The starting design was an antibody Fv directed at the antibiotic biosynthesis monooxygenase of an Acidobacteriota bacterium, and it sat across a helical stretch and the neighboring strands of that target. All structures and binding outcomes described here were predicted by computation, and none was measured in an assay.

Target sequence: MKDEPNIARLWTGQTTHQEAEAYYRHVREKVIPKLKEIEGHKAAYVLCRPIGERIEFLVMTVWDSMTSIRKFAGAEAERAVVAPEAKAVLFSFDEFVRHYEILS

Starting design: VH: EVQLQESGPGLVKPGGSLSLSCAASGFTIDDHSMSWVRQTPERGLEWVAYILFILNLRYAPSTVKGRFTVSRDNAKNTLYLQMNSLTSEDTAVYYCAAHGSEKKFALQYWGQGTLVTVSS VL: DIQMTQSPASLSASVGDRVTITCRASENINDNLAWYQQKPGKSPKLLVYNADTLEEGVPSRFSGSGSGTDFSLTISSLQPEDFATYYCQHGLDIALTFGSGTKLEIK

Predicted starting complex, target first:
Amino acid sequence: MKDEPNIARLWTGQTTHQEAEAYYRHVREKVIPKLKEIEGHKAAYVLCRPIGERIEFLVMTVWDSMTSIRKFAGAEAERAVVAPEAKAVLFSFDEFVRHYEILS
Amino acid sequence: EVQLQESGPGLVKPGGSLSLSCAASGFTIDDHSMSWVRQTPERGLEWVAYILFILNLRYAPSTVKGRFTVSRDNAKNTLYLQMNSLTSEDTAVYYCAAHGSEKKFALQYWGQGTLVTVSS
Amino acid sequence: DIQMTQSPASLSASVGDRVTITCRASENINDNLAWYQQKPGKSPKLLVYNADTLEEGVPSRFSGSGSGTDFSLTISSLQPEDFATYYCQHGLDIALTFGSGTKLEIK
Repeated sequence: MKDEPNIARLWTGQTTHQEAEAYYRHVREKVIPKLKEIEGHKAAYVLCRPIGERIEFLVMTVWDSMTSIRKFAGAEAERAVVAPEAKAVLFSFDEFVRHYEILS
Repeated sequence: EVQLQESGPGLVKPGGSLSLSCAASGFTIDDHSMSWVRQTPERGLEWVAYILFILNLRYAPSTVKGRFTVSRDNAKNTLYLQMNSLTSEDTAVYYCAAHGSEKKFALQYWGQGTLVTVSS
Repeated sequence: DIQMTQSPASLSASVGDRVTITCRASENINDNLAWYQQKPGKSPKLLVYNADTLEEGVPSRFSGSGSGTDFSLTISSLQPEDFATYYCQHGLDIALTFGSGTKLEIK
């Protein structure tokens, strides 16, 4: 009767104000479309806030299982997947992500 | 075709205020950072304000900070510049410009410019 | 603030000449530099961004080079339509600073 909860995968990174547009366009145009092609991917949210001279991005993706996440992230699912294009514009970023069960 | 069109010219006395507008067509301004740049023969090109498309964060140099405010109305696809406490040093041609996608702060699209004259 | 020193202020040249215009930043700006062309009575036009990347539609006789503090724009064989004023611009920090311009005139 009880279904498996969906999983949230959270990653943060920072850009300078100068690089924020390039980073967001990369995520919107390259990352999110590829995620939609993966069976088990449910949603993606890109959040941001200013922190002094930086802009912090939080990328939250929602998946039906850890198995589906491994199709995206591979066997070391806790390791972040950061494309070279994103690394080129990120000031700093999480090397490891966190996964959460979505309770409500 | 991408086009930016600034409002018509303005003549203002020292201490006065003026609002400029810039209508965009061929693209949506909510997906681009936008700038105002002014020009005189003596000083050349000078950035006076811009607004990031993310969070609508606004920036201006110290020469105009507190006097000039950039804003936008995404529904009207229009950028604005409110200029207060004007002096003769603010006389210039004012351009609106759009930052290029993935070109950092390079200004890819420019309007034709509009003359603002501050004179008694 | 980062200062941009552009040189020369003016330059006379003939059609077919190779010309080089320089721009120096007071601090390291990596490759965060753009070049613009402006003809009399017209608005500026983007030529080069990221120091060496040519904007779409710009003739291949234009090239940008440099990184760090020293940058140049080269026109390999001047054409009549290239006589104009040229500006460099950085955008590393929050500020956007233009060079003072180089007027390229027909000899």

Numbering is sequential along each chain. HC and LC mark the binder's heavy and light chains, and residues without either prefix belong to the target.

CDR-H2 supplied much of the initial interface. HC F53 lay against E21 and Y24, HC I54 against A20 and F57, HC L55 against C48 and R49, and HC L57 against P50, while HC Y59 hydrogen-bonded to H17. In CDR-H3, HC F105 covered H17 and Q18, HC K104 paired with E19, and HC E102 sat near the like-charged E29. HC D31 formed salt bridges with R25 and R28, and LC N32 hydrogen-bonded to Q18.

Trial 1 combined HC F53->R, HC L57->Y and LC I94->S, which presumably made the binder superior to the starting design in binding the target. The arginine gave up Y24 but added a salt bridge to E21. The larger tyrosine spread from P50 onto C48, R49 and I55, and the serine hydrogen-bonded to the E53 backbone where isoleucine had made no steady contact. The pose shifted: HC D31 lost its salt bridges, HC E102 paired with R25, and HC Y50 and HC L52 engaged H17. No single swap could be credited, and together they became the current lead.

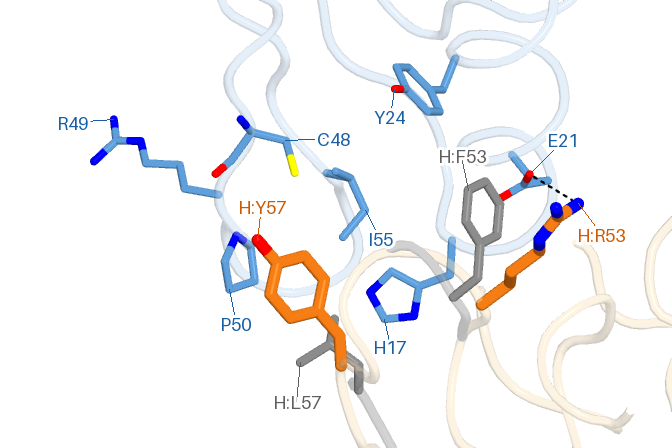
HC L57->Y and HC F53->R are shown with E21, Y24, C48, R49, P50 and I55, with old side chains in gray, new ones in orange and target residues in blue. In every panel, a dashed line is a polar contact in that particular model; some don't hold up in repeat predictions, and the text doesn't count them.

In trial 2, HC R53->H with LC L92->T sharply decreased predicted affinity. The variant could not be placed reliably on the target. Histidine, shorter and mostly neutral, would be unlikely to keep the E21 salt bridge, whereas LC L92 had only grazed T16 and Q18. Neither swap was kept.

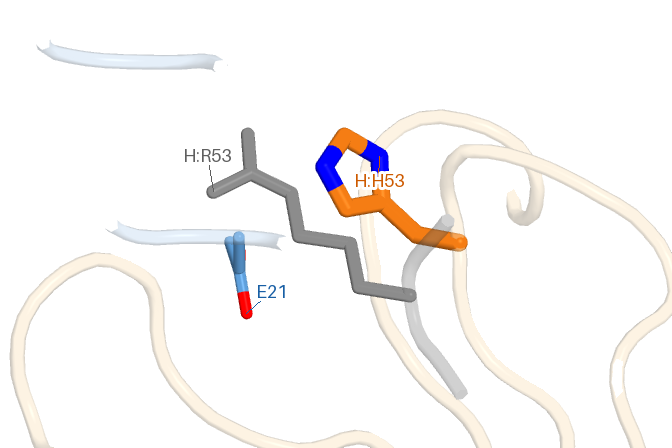
HC R53->H is shown with E21.

Trial 3 modeled LC N32->R alone, and it appeared to enhance binding. The CDR-L1 asparagine had by now only brushed Q18, whereas the long, positive arginine formed a salt bridge with E19. That pairing probably outweighed the loss of the hydrogen bond from LC S94 to E53, and the swap was carried forward.

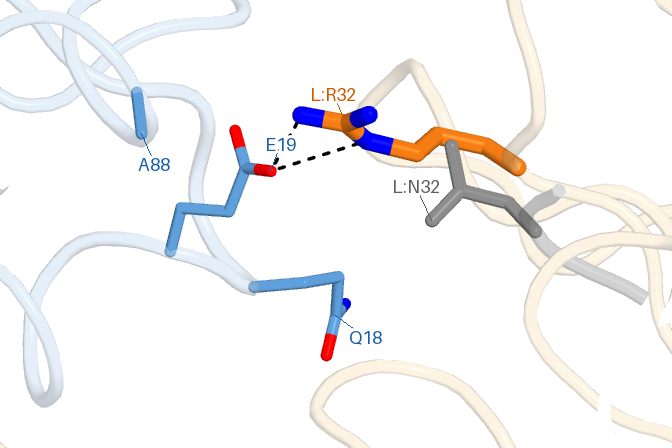
LC N32->R is shown with Q18, E19 and A88.

Carrying HC L52->Y, HC Y59->K and LC R32->N, the modeled complex of trial 4 appeared far less stable than the current lead. No dependable pose emerged. The swaps altered both HC side chains that had rested on H17 and removed the new salt bridge to E19. Since an earlier lead had docked with LC N32, the HC swaps were the likelier disruption. All were discarded.

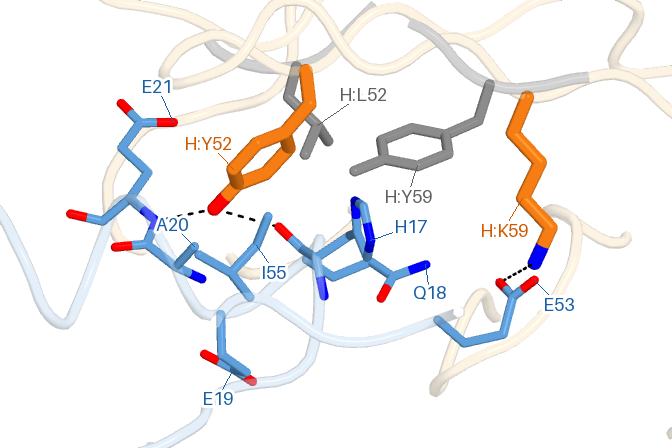
HC L52->Y and HC Y59->K are shown with H17, Q18, E21, E53 and I55.

In trial 5, the predicted outcome of HC G100->S, HC S101->V, HC K104->R and LC L92->F was a gain in binding. The branched, nonpolar valine lay against E21, A22 and R25, where serine had only skimmed R25. Arginine formed a salt bridge with E19, which the lysine had merely rested against in the current lead. The LC phenylalanine reached the target's F91, while HC S100, like the glycine, made no steady contact. Elsewhere, LC S94 hydrogen-bonded to the H17 and E53 backbones, and HC E102 lost R25. The set became the current lead, with individual contributions unresolved.

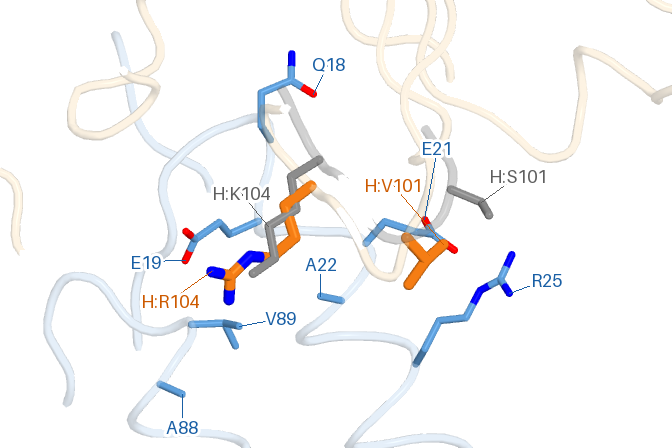
HC K104->R and HC S101->V are shown with Q18, E19, E21, A22 and R25.

In trial 6, the interaction made by the HC R53->H variant lost predicted strength against the current lead. Histidine still touched E21 but formed no salt bridge. Arginine was therefore favored despite lying near the positive R25 and R28, suggesting that pairing with E21 outweighed the repulsion. It was retained.

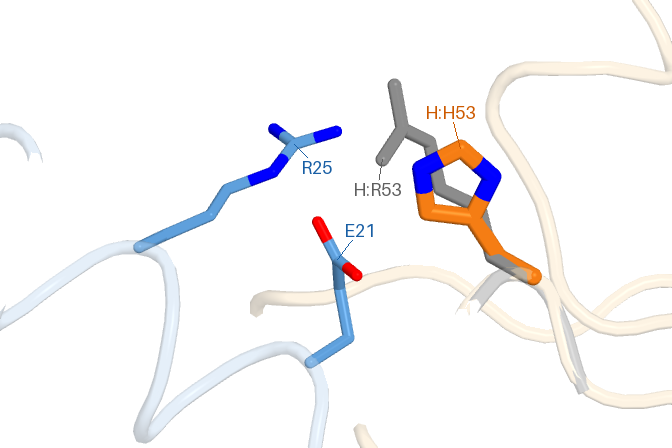
HC R53->H is shown with E21 and R25.

Trial 7 paired HC L52->W with HC F105->T, which presumably made the binder far inferior to the current lead in binding. Its position on the target was unresolved. The leucine had fitted against H17 and I55, where tryptophan may have been too bulky, and the small threonine would have offered Q18 less surface than phenylalanine. Both swaps were dropped.

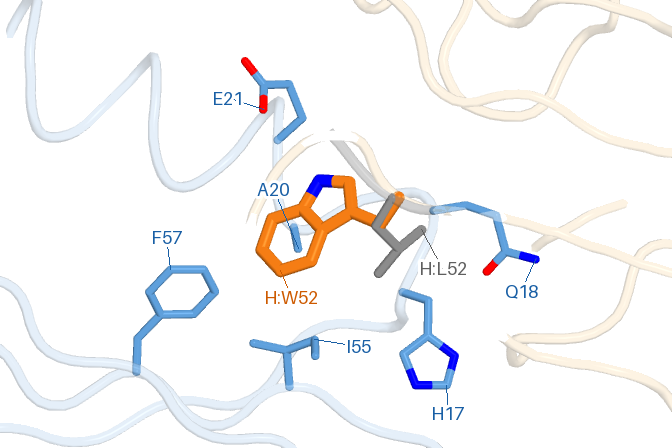
HC L52->W is shown with H17, A20, E21, I55 and F57.

In trial 8, HC Y59->L with LC L96->V decreased predicted affinity. Tyrosine had lain against H17, which leucine scarcely reached, while the contact of LC position 96 with Q18 stayed marginal. HC Y50 also lost its packing against H17 and Q18. New backbone hydrogen bonds from CDR-L3 to Q18 and a restored salt bridge from HC E102 to R25 apparently did not compensate, and the current lead stood.

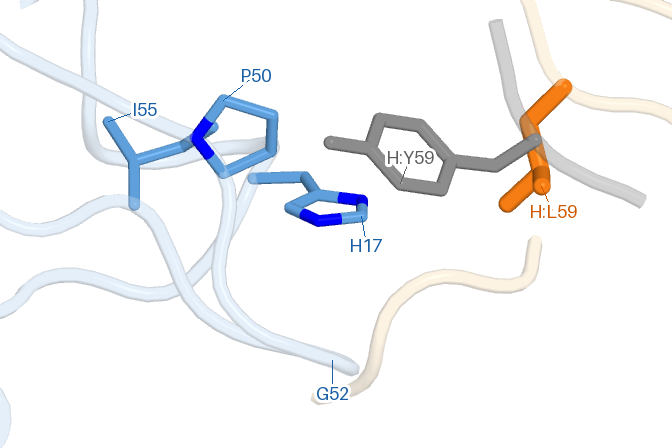
HC Y59->L is shown with H17, P50, G52 and I55.

Trial 9 modeled HC L52->D, HC Y59->F, HC R104->K and LC S94->A, which appeared to impair binding severely. No credible arrangement was found. Aspartate would put a charge where leucine had met H17 and I55, and alanine lacked the serine hydroxyl that could bond to the target backbone. The HC swaps at 59 and 104 were chemically milder, although no effect was isolated. None was kept.

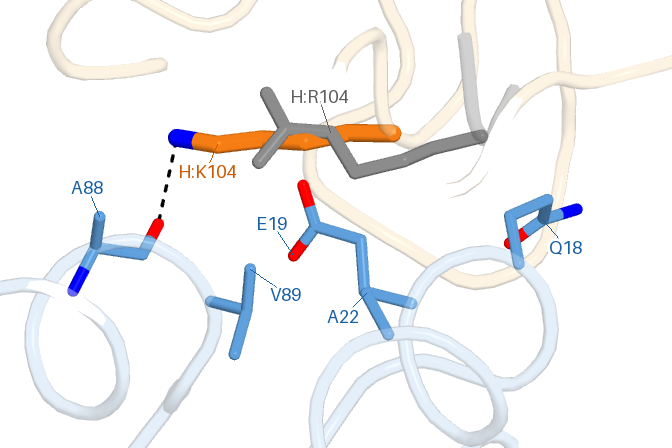
HC R104->K is shown with Q18, E19, A22, A88 and V89.

Carrying HC Y57->D, HC Y59->R, HC R104->G and LC S94->F, the modeled complex of trial 10 appeared much less stable than the current lead. It had no trustworthy pose. Charged side chains replaced the rings against P50, I55 and H17, glycine could not pair with E19, and a bulky ring replaced the serine beside E53. Any of these could have contributed, and the set was discarded.

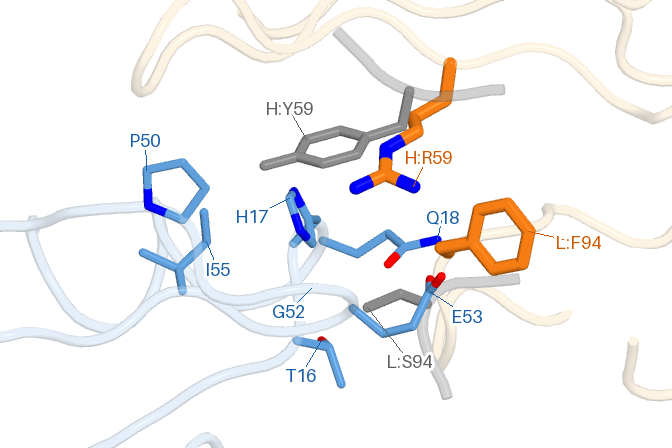
LC S94->F and HC Y59->R are shown with H17, Q18, P50, E53 and I55.

In trial 11, the predicted outcome of HC L55->R and HC Y57->N was a large loss of binding. The binder could not be docked with confidence. Leucine had lightly touched C48, and arginine there might be repelled by the adjacent R49. The small, polar asparagine probably could not cover P50 and I55 as tyrosine had. The current lead was unchanged.

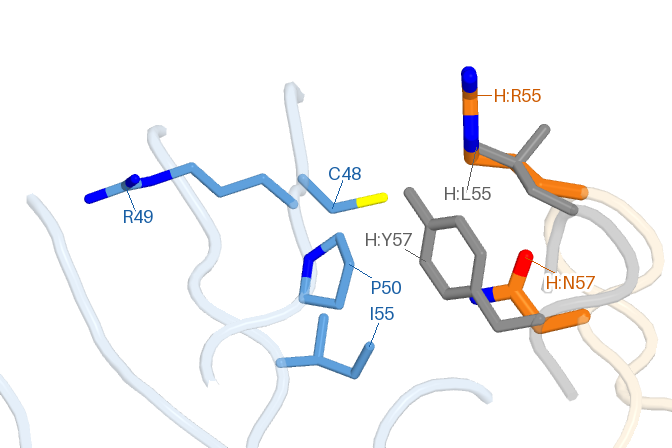
HC Y57->N and HC L55->R are shown with C48, R49, P50 and I55.

In trial 12, the interaction made by the HC L52->F and HC I54->R variant lost much predicted strength against the current lead. Its pose was undetermined. HC I54 had occupied a nonpolar patch formed by A20, C48 and F57, a poor setting for a charge, and phenylalanine may have crowded H17 and I55. Neither swap was retained.

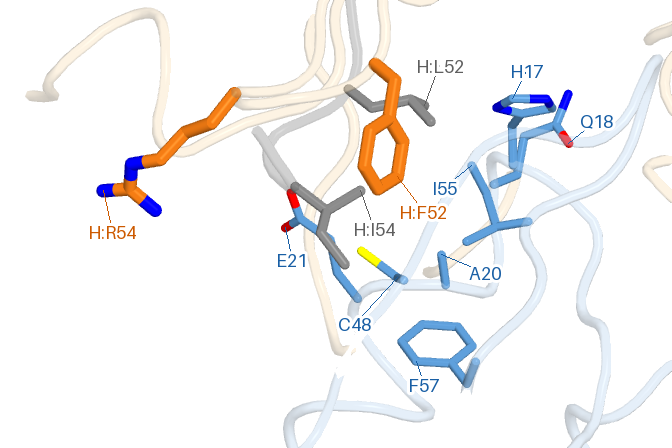
HC L52->F and HC I54->R are shown with H17, A20, C48, I55 and F57.

Trial 13 introduced LC G91->Y and LC A95->P, which presumably made the binder superior to the current lead in binding. Direct contacts explained little: tyrosine grazed Q18 where glycine had grazed T16, and proline, like alanine, made no steady contact. Removing a flexible glycine and adding a proline may instead have stiffened CDR-L3. Elsewhere, LC D93 paired with R54, HC Y59 hydrogen-bonded to E53 and HC L55 met R49, while some packing against Q18, E19 and A22 was lost. Both swaps were carried forward.

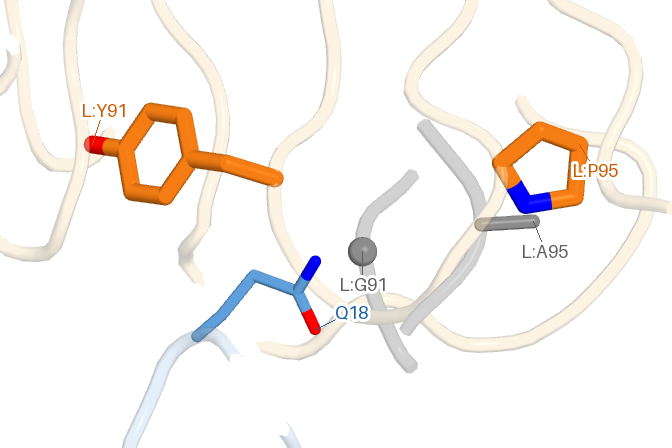
LC G91->Y and LC A95->P are shown with Q18.

In trial 14, LC D93->Q did not appreciably alter predicted affinity. The neutral glutamine lost the salt bridge to R54 and only brushed Q18, while HC V101 regained A22. The salt bridge thus seemed dispensable, but the current lead kept its aspartate.

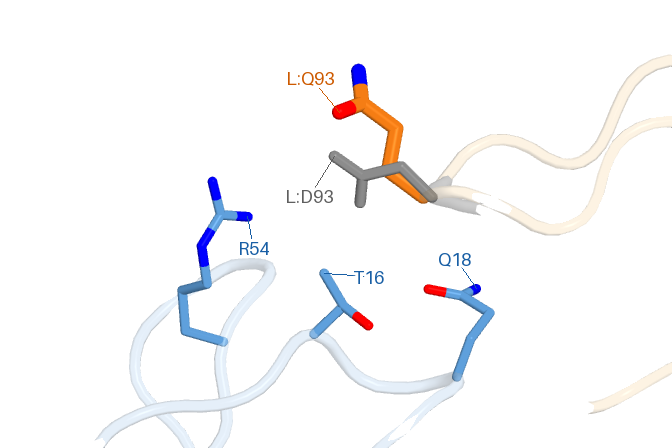
LC D93->Q is shown with T16, Q18 and R54.

Trial 15 modeled HC Q108->E, LC N30->R and LC D93->Q, which appeared to leave binding essentially unaffected. HC position 108 made no steady contact before or after. LC R30 hydrogen-bonded to the A88 backbone, where asparagine had made no lasting contact, and the R54 salt bridge was again lost. The swaps were not adopted.

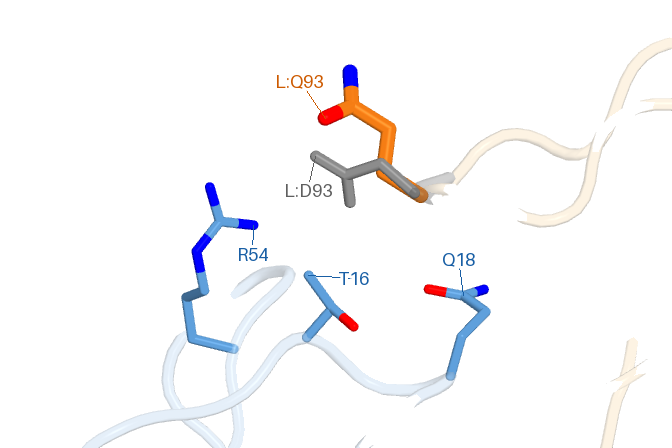
LC D93->Q is shown with T16, Q18 and R54.

Carrying HC R104->V, LC F92->S and LC L96->R, the modeled complex of trial 16 appeared far less stable than the current lead. No reliable placement was obtained. Valine could not pair with E19, serine replaced a ring that had lightly touched T16 and Q18, and arginine introduced length and charge where leucine had rested against Q18. The effects were inseparable, and the swaps were dropped.

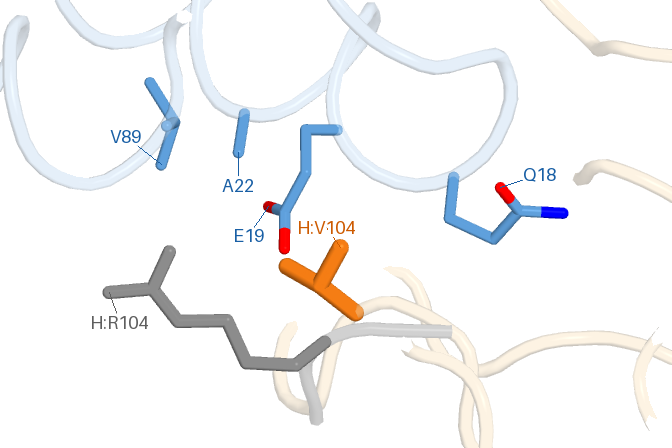
HC R104->V, laid onto the earlier design's pose, is shown with Q18, E19, A22 and V89.

The best design overall came from trial 13. Its predicted binding was far better than that of the start, with moderate confidence in the interface. It carried HC F53->R, L57->Y, G100->S, S101->V and K104->R, together with LC N32->R, G91->Y, L92->F, I94->S and A95->P.

Final design: VH: EVQLQESGPGLVKPGGSLSLSCAASGFTIDDHSMSWVRQTPERGLEWVAYILRILNYRYAPSTVKGRFTVSRDNAKNTLYLQMNSLTSEDTAVYYCAAHSVEKRFALQYWGQGTLVTVSS VL: DIQMTQSPASLSASVGDRVTITCRASENINDRLAWYQQKPGKSPKLLVYNADTLEEGVPSRFSGSGSGTDFSLTISSLQPEDFATYYCQHYFDSPLTFGSGTKLEIK

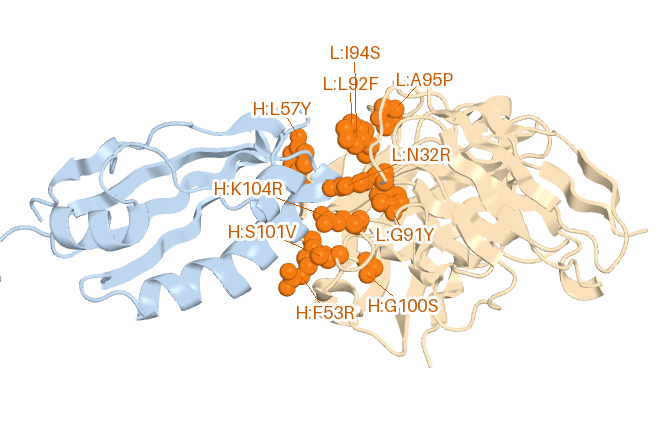
The whole final complex is shown with the target in pale blue, the binder in pale orange and side chains that differ from the start as orange spheres.

For this target, the predictions favored long, positive side chains facing the helical glutamates: HC R53 at E21, and LC R32 and HC R104 at E19. Single swaps supported the first two, whereas the pairing of LC D93 with R54 appeared optional. The remaining preferences rested on contacts and combined swaps. They included aliphatic HC L52, I54 and L55 against H17, A20, F57 and the C48 to P50 strand, and tyrosines at HC 50, 57 and 59 to surround H17 and offer hydrogen bonds. Q18 was met by nonpolar HC F105 and LC L96 and by the small, polar LC S94, in a CDR-L3 that may have benefited from rigidity. The predictions disfavored variants that placed an aromatic or acidic residue at HC 52, put charge into the nonpolar CDR-H2 contacts, removed the rings at HC 57, 59 or 105, or gave up the positive charges facing E19 and E21.